Client: The target is nucleotide-binding protein Tbd_1846 from Thiobacillus denitrificans: MPSFDIVSEVDKQEVRNAIDQVNKEVSTRFDFKGSDARVEQSDYALTVYADTDFQLDQVQDILSQKLSKRGVDVKCLDTGNVEKVSGNKVKRSVTVKTGVGTELAKKIVKCIKDSKLKVQASIQGETVRVSGAKRDVLQETIALVKKSVSDFPLQYQNFRD

The starting minibinder is: SDEAFYKLMEKVLEDVAKYVGKEELGNPAEMIELFKKGEVSVSYLQGALQVLAKKEKEKAKKALEKLKKFAKEKGKVGKVAKKLVKVLEKVLAQ

Folding the sequences together gives this model.
Amino acid sequence: MPSFDIVSEVDKQEVRNAIDQVNKEVSTRFDFKGSDARVEQSDYALTVYADTDFQLDQVQDILSQKLSKRGVDVKCLDTGNVEKVSGNKVKRSVTVKTGVGTELAKKIVKCIKDSKLKVQASIQGETVRVSGAKRDVLQETIALVKKSVSDFPLQYQNFRD
Amino acid sequence: SDEAFYKLMEKVLEDVAKYVGKEELGNPAEMIELFKKGEVSVSYLQGALQVLAKKEKEKAKKALEKLKKFAKEKGKVGKVAKKLVKVLEKVLAQ
């Protein structure tokens, strides 16, 4: 039976490469001289450091630019609240979200169900599997999901007959 | 119109270089070319405007009025100008 998967994947190496570029730029910039501004990474969990809230926003703007240039859709970023650290400096957590989370997966399944398209959608861990008898209907389902989910990056892969 | 925006920002960098030094700021013309190529972020220009606003307030007010006109344009220059206007208004309000 024809099928495909709806996924949300992020290349960890591209994230690391973007972070390296952010830290290189921040370390040499005239307006960050003497500051504690930087980004630290643990897998997909990022921490942005700066001396002020304004600098936090500047570093995150650089981060968004470097990620976007490397094909990482910034809509996958989940930005936490500003937290104070020693020396009256600040930090902020930024999570690079991957996978189709439970809430989004339920939204996708409901969207497909409400469309009355002749396909089956099931949640498979961090993915949604869509299957049906006709490839044309699978393509219509992709178009529907693209239109319905515009606030988070999705990829459509693992096509099977 | 895009060239007028880039000439404005180059002039801003020339004025800021008087206070920061070209060694740390970078050569204004070269930095504008790197910005066009996407190798320098909009935050670099925001940083320069903060220095201008603190050291040359009247020039910063003039730059703000010109940036507001560019912010009405569609495309990359308009989007960048909107971000620059937002920062400059905040700094000048302090």

Consultant: All structures and binding changes here are computed, not measured, and reflect how a structure prediction model rates each variant's interface.

Client: What does V40→I + Q46→M do for the binder?

Consultant: Predicted binding is greatly improved, and this becomes the parent sequence. In a binder loop, V40 only grazes target Q65, whereas I40 makes a backbone hydrogen bond to it. On binder helix 3, Q46 has no steady contact, while M46 just reaches target F54 and Q58. Binder S41 also gains a hydrogen bond to target D61. Nonpolar methionine plausibly suits an aromatic neighbour, but neither mutation can be credited alone.

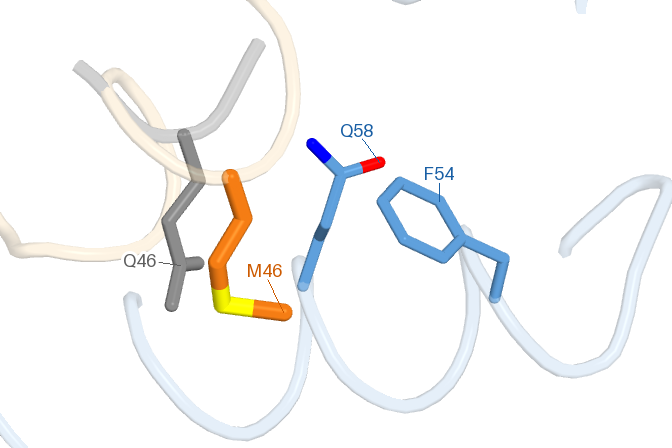
Q46→M beside target F54 and Q58, with the old side chain gray, the new one orange and target residues blue. Each close-up shows one of several predicted models, with close polar atoms joined by dashes; only those that persist from model to model count as bonds in the text.

Client: And Q50→Y + K57→R + E73→K?

Consultant: This variant slightly outperforms the parent sequence in silico, and all three mutations carry forward. On helix 3, Y50 rests against target F54, as Q50 does, and binder positions 57 and 73 make no steady contact before or after. Pairing two aromatic rings may help, though its effect isn't isolated.

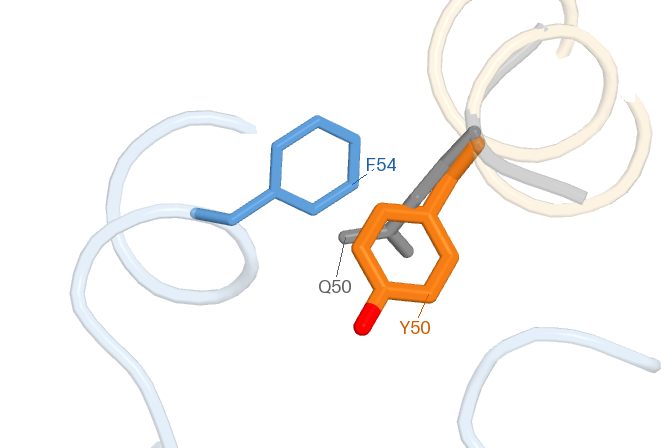
Q50→Y beside target F54.

Client: What about I40→Q + V42→N + G47→W?

Consultant: It is predicted to be slightly advantageous and becomes the parent sequence. N42 keeps the backbone hydrogen bond to target D61 and adds a side-chain bond and packing there. W47 lies against target F30 and D31, which glycine hardly reaches. Losses may offset these gains: Q40 gives up the bond to target Q65, binder S43 its backbone bond to target R29, and binder Y44 its contact with target F30.

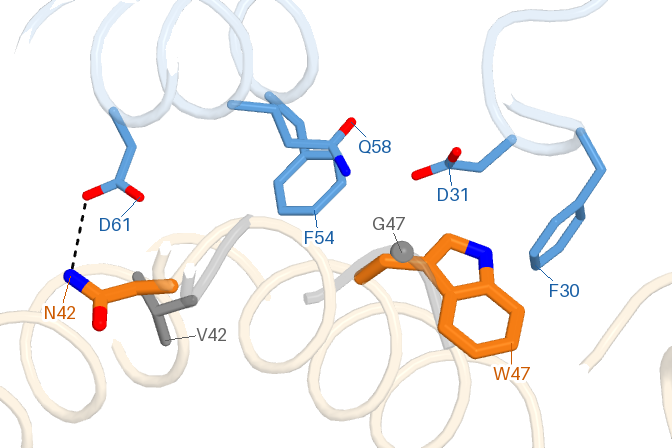
G47→W and V42→N with target F30, D31, F54, Q58 and D61.

Client: How does S43→Y + Y44→D + M46→T fare?

Consultant: Predicted binding is reduced, so the parent sequence stays. The binder shifts, and Y43 leans on target D31 in place of serine's hydrogen bonds to R29, Q58 and D61. D44 turns packing against target R29 into a salt bridge, but sits near the similarly charged D31. T46 keeps only F54 from methionine's contacts with target F54, D57, Q58 and D61. The new interactions apparently fail to replace the old.

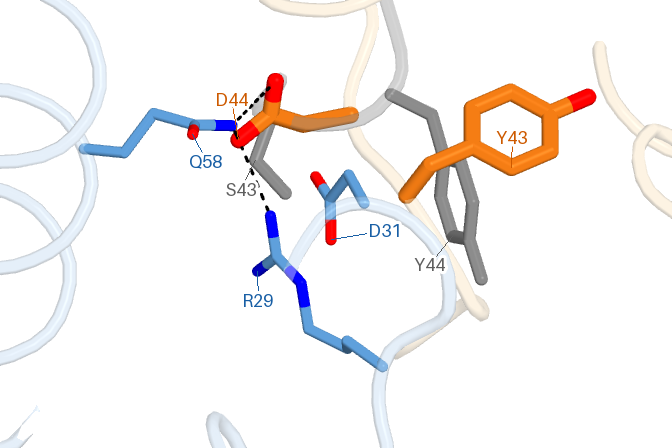
S43→Y and Y44→D with target R29, D31 and Q58, the old binder laid onto the new pose.

Client: What happens with Y44→F + M46→R + W47→G?

Consultant: It underperforms by a wide margin in silico and is dropped. F44 adds target F30 to its R29 contact, and R46 bonds to target Q58 and forms a salt bridge with D61. However, methionine's packing against target F54 and D57 disappears, and G47 only skims the F30 and D31 surface that tryptophan covers. Lost packing probably outweighs the added charge pairing.

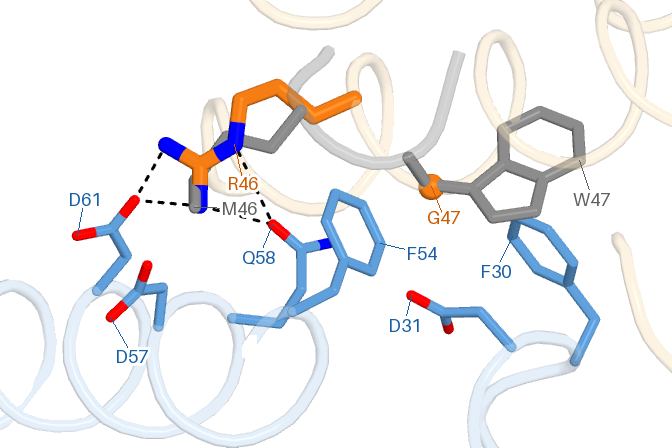
M46→R and W47→G with target F30, D31, F54, D57, Q58 and D61.

Client: And M46→R + Y50→H + L52→Y?

Consultant: That is predicted to be very damaging and isn't kept. The binder can no longer be placed reliably, so its new contacts are unknown. In the parent sequence, M46 and Y50 both meet target F54, while L52 has no steady target contact. More polar side chains may suit that ring poorly, though position 52 could also affect the binder's fold.

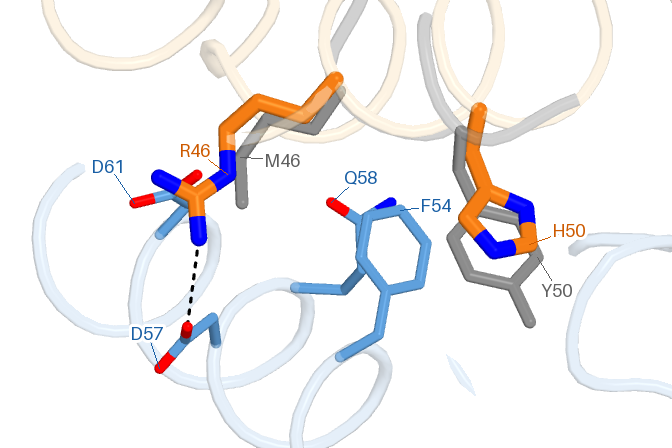
M46→R and Y50→H with target F54, D57, Q58 and D61.

Client: What does S41→P + S43→Q + Y50→Q give?

Consultant: Predicted binding is sharply reduced, and the parent sequence stands. No trustworthy bound arrangement emerges. Beforehand, S41 nestles against target D61, I62 and Q65, S43 bonds to target R29, Q58 and D61, and Y50 meets target F54. Proline restricts the backbone and glutamine needs more room than serine, so either might upset this close fit, as might losing the ring.

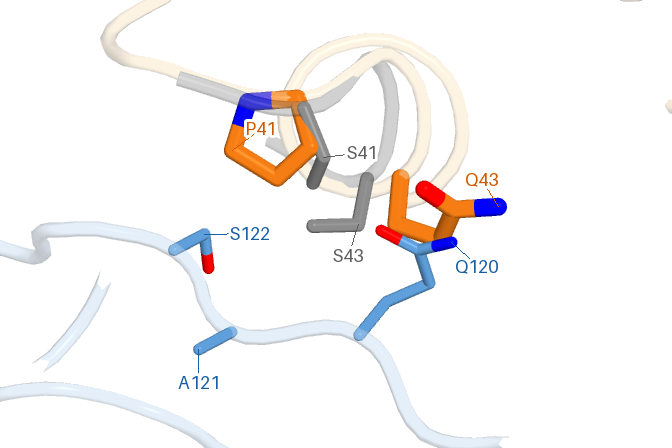
S41→P and S43→Q with target Q120, A121 and S122, the old binder laid onto the new pose.

Client: How about V20→Y + N42→Y?

Consultant: This variant heavily underperforms in silico and is set aside. Y20 still touches target F30 from its loop, and Y42 retains asparagine's kinds of contact with target D61, so the mutated residues' contacts don't explain it. Elsewhere, despite some gains, binder K83 and K90 lose their salt bridges to target D61 and D57, and binder M46 leaves D61. The added bulk may disturb its surroundings.

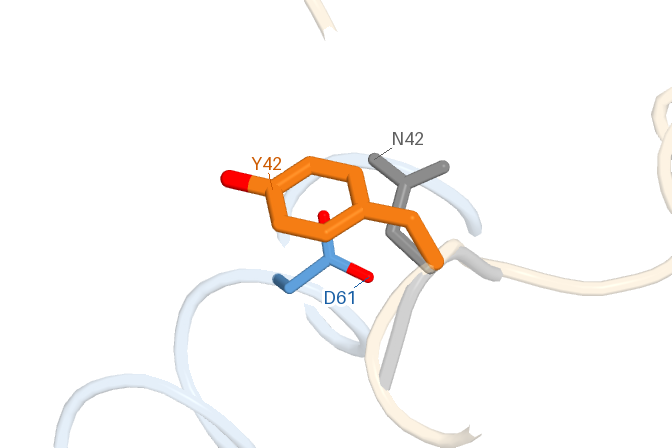
N42→Y beside target D61.

Client: And N27→D + N42→V?

Consultant: The pair is predicted to be highly damaging, so neither carries forward. Loop position 27 has no steady target contact either way. V42 keeps the backbone bond and packing with target D61, but valine's side chain cannot hydrogen-bond. Binder S41 and M46 also lose D61, and binder K90 switches from target D57 to D53. A looser hold around D61 is a plausible cause.

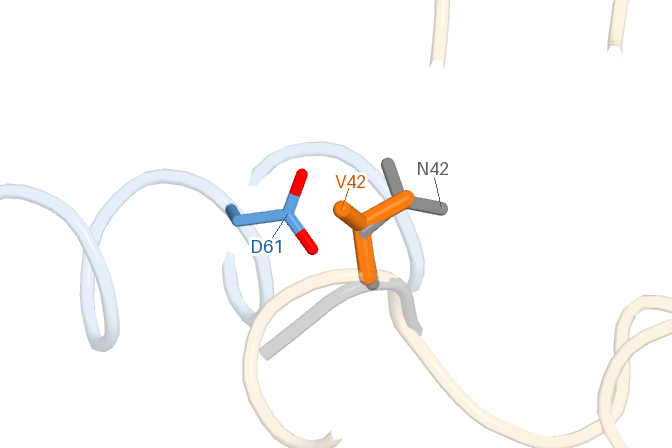
N42→V beside target D61.

Client: What comes of L34→E + N42→E?

Consultant: Predicted binding is reduced, leaving the parent sequence in place. E42 keeps the backbone bond and packing with target D61, but replaces asparagine's side-chain bond with a negative charge beside another, which suggests repulsion. Position 34, on binder helix 2, has no steady target contact in either form, though losing leucine might affect the fold.

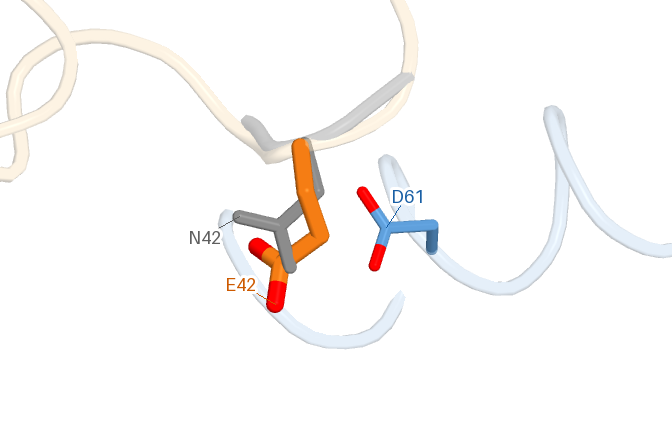
N42→E beside target D61.

Client: What about S41→N + W47→N + Y50→Q?

Consultant: In silico it underperforms severely, and it is discarded. The binder settles differently, with N41 hydrogen-bonding to target E25, D61 and Q65, where serine mainly packs, and N47 to target D31 and Q58. Yet tryptophan's contact with target F30 is gone, Q50 scarcely reaches target F54, and binder N42 loses its backbone bond to D61. Extra hydrogen bonds seem a poor exchange for covering aromatic surfaces, perhaps because water already satisfies exposed polar groups.

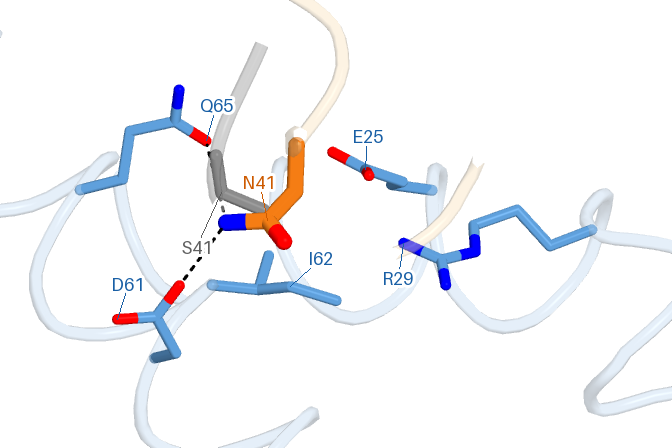
S41→N with target E25, R29, D61, I62 and Q65.

Client: How does G38→H + S41→N + V87→M do?

Consultant: It is predicted to be damaging and isn't adopted. H38 loses glycine's backbone bond to target Q65 and only brushes K69, while N41 makes glancing contacts in place of serine's packing. Binder Q40 gains bonds to Q65, but N42 loses its side-chain bond to target D61. On helix 5, M87 meets target F54 just as valine does, so the larger loop residues look the likelier cause.

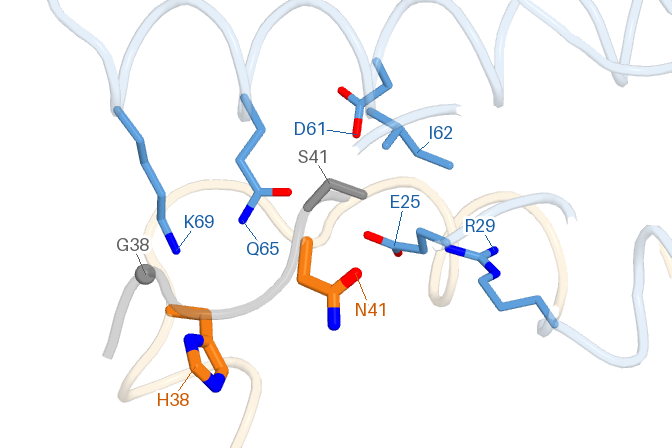
S41→N and G38→H with target E25, R29, D61, I62, Q65 and K69.

Client: And E39→K + M46→Q + Y50→N?

Consultant: Predicted binding is greatly reduced, and the parent sequence is retained. The variant's placement is too uncertain to read contacts from. Binder E39 lies at the fringe of target Q65 and K69, where lysine could face a like charge. M46 and Y50 both become polar amides, which may leave target F54 without suitable partners.

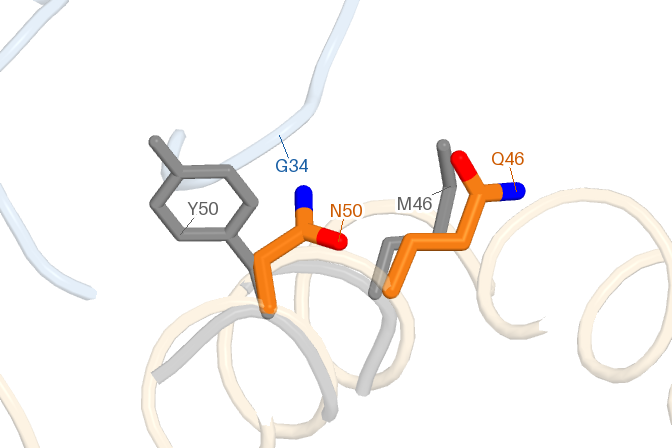
M46→Q and Y50→N with target G34, the old binder laid onto the new pose.

Client: What happens with N42→Y + S43→H + Y50→N?

Consultant: This combination is predicted to be severely damaging and is dropped. With no reliable pose, only the old contacts offer clues. Rings replace the compact N42 and S43, which both bond to target D61, while the ring against target F54 is removed. Crowding at one site and lost packing at the other are both possible.

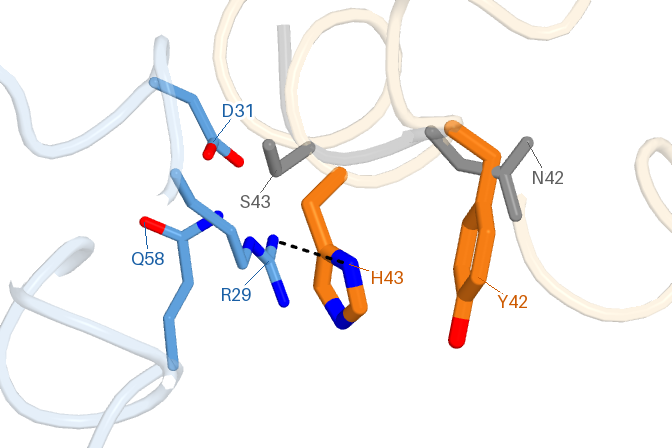
S43→H and N42→Y with target R29, D31 and Q58, the old binder laid onto the new pose.

Client: How about Q40→L + M46→R + Y50→R?

Consultant: It greatly underperforms the parent sequence in silico and isn't kept. Again the binder has no dependable placement. Q40 only grazes target Q65, whereas M46 and Y50 press against target F54. Burying two charged arginines by that ring is probably costly, even with acidic residues nearby.

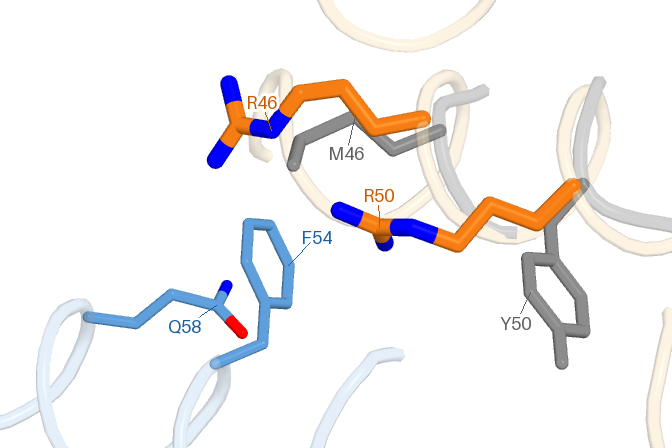
M46→R and Y50→R with target F54 and Q58.

Client: Which design comes out best overall?

Consultant: The third variant, whose predicted binding is greatly improved over the start and whose interface is modelled with confidence. It carries V40→Q + V42→N + Q46→M + G47→W + Q50→Y + K57→R + E73→K.

Its sequence is: SDEAFYKLMEKVLEDVAKYVGKEELGNPAEMIELFKKGEQSNSYLMWALYVLAKKEREKAKKALEKLKKFAKKKGKVGKVAKKLVKVLEKVLAQ

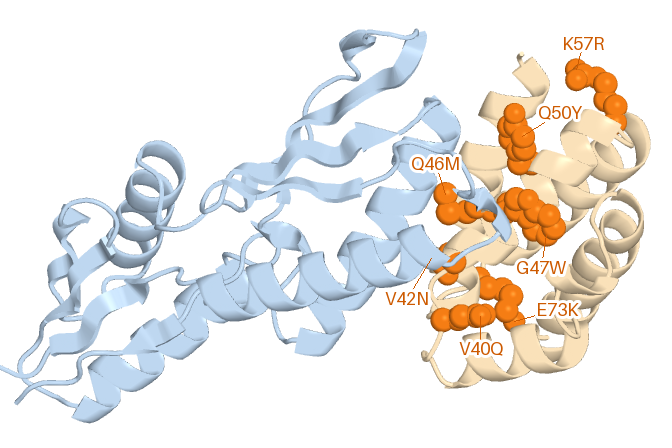
The final complex, with the target pale blue, the binder pale orange and side chains that differ from the start as orange spheres.

Client: So what does this target want from a binder?

Consultant: The predictions favor nonpolar cover for the target's F30 and F54, with binder helix 3 carrying much of the interface. Binder M46, Y50 and V87 meet F54, while W47, V20, L25 and E24 meet F30, and Y44 rests on target R29.

Around target Q58, D61 and Q65, they favor compact binder residues: glycine at 38, serines at 41 and 43, and a neutral hydrogen-bonding asparagine at 42. Binder K83 and K90 supply positive charges for target D61 and D57.

They disfavor charged or amide side chains at 46 and 50, removing the ring at 47, enlarging 38, 41 or 43, and placing acids beside target D31 or D61. Because the mutations come in groups, each positional preference is an inference, but added polar contacts repeatedly fail to rescue predicted binding when packing is lost.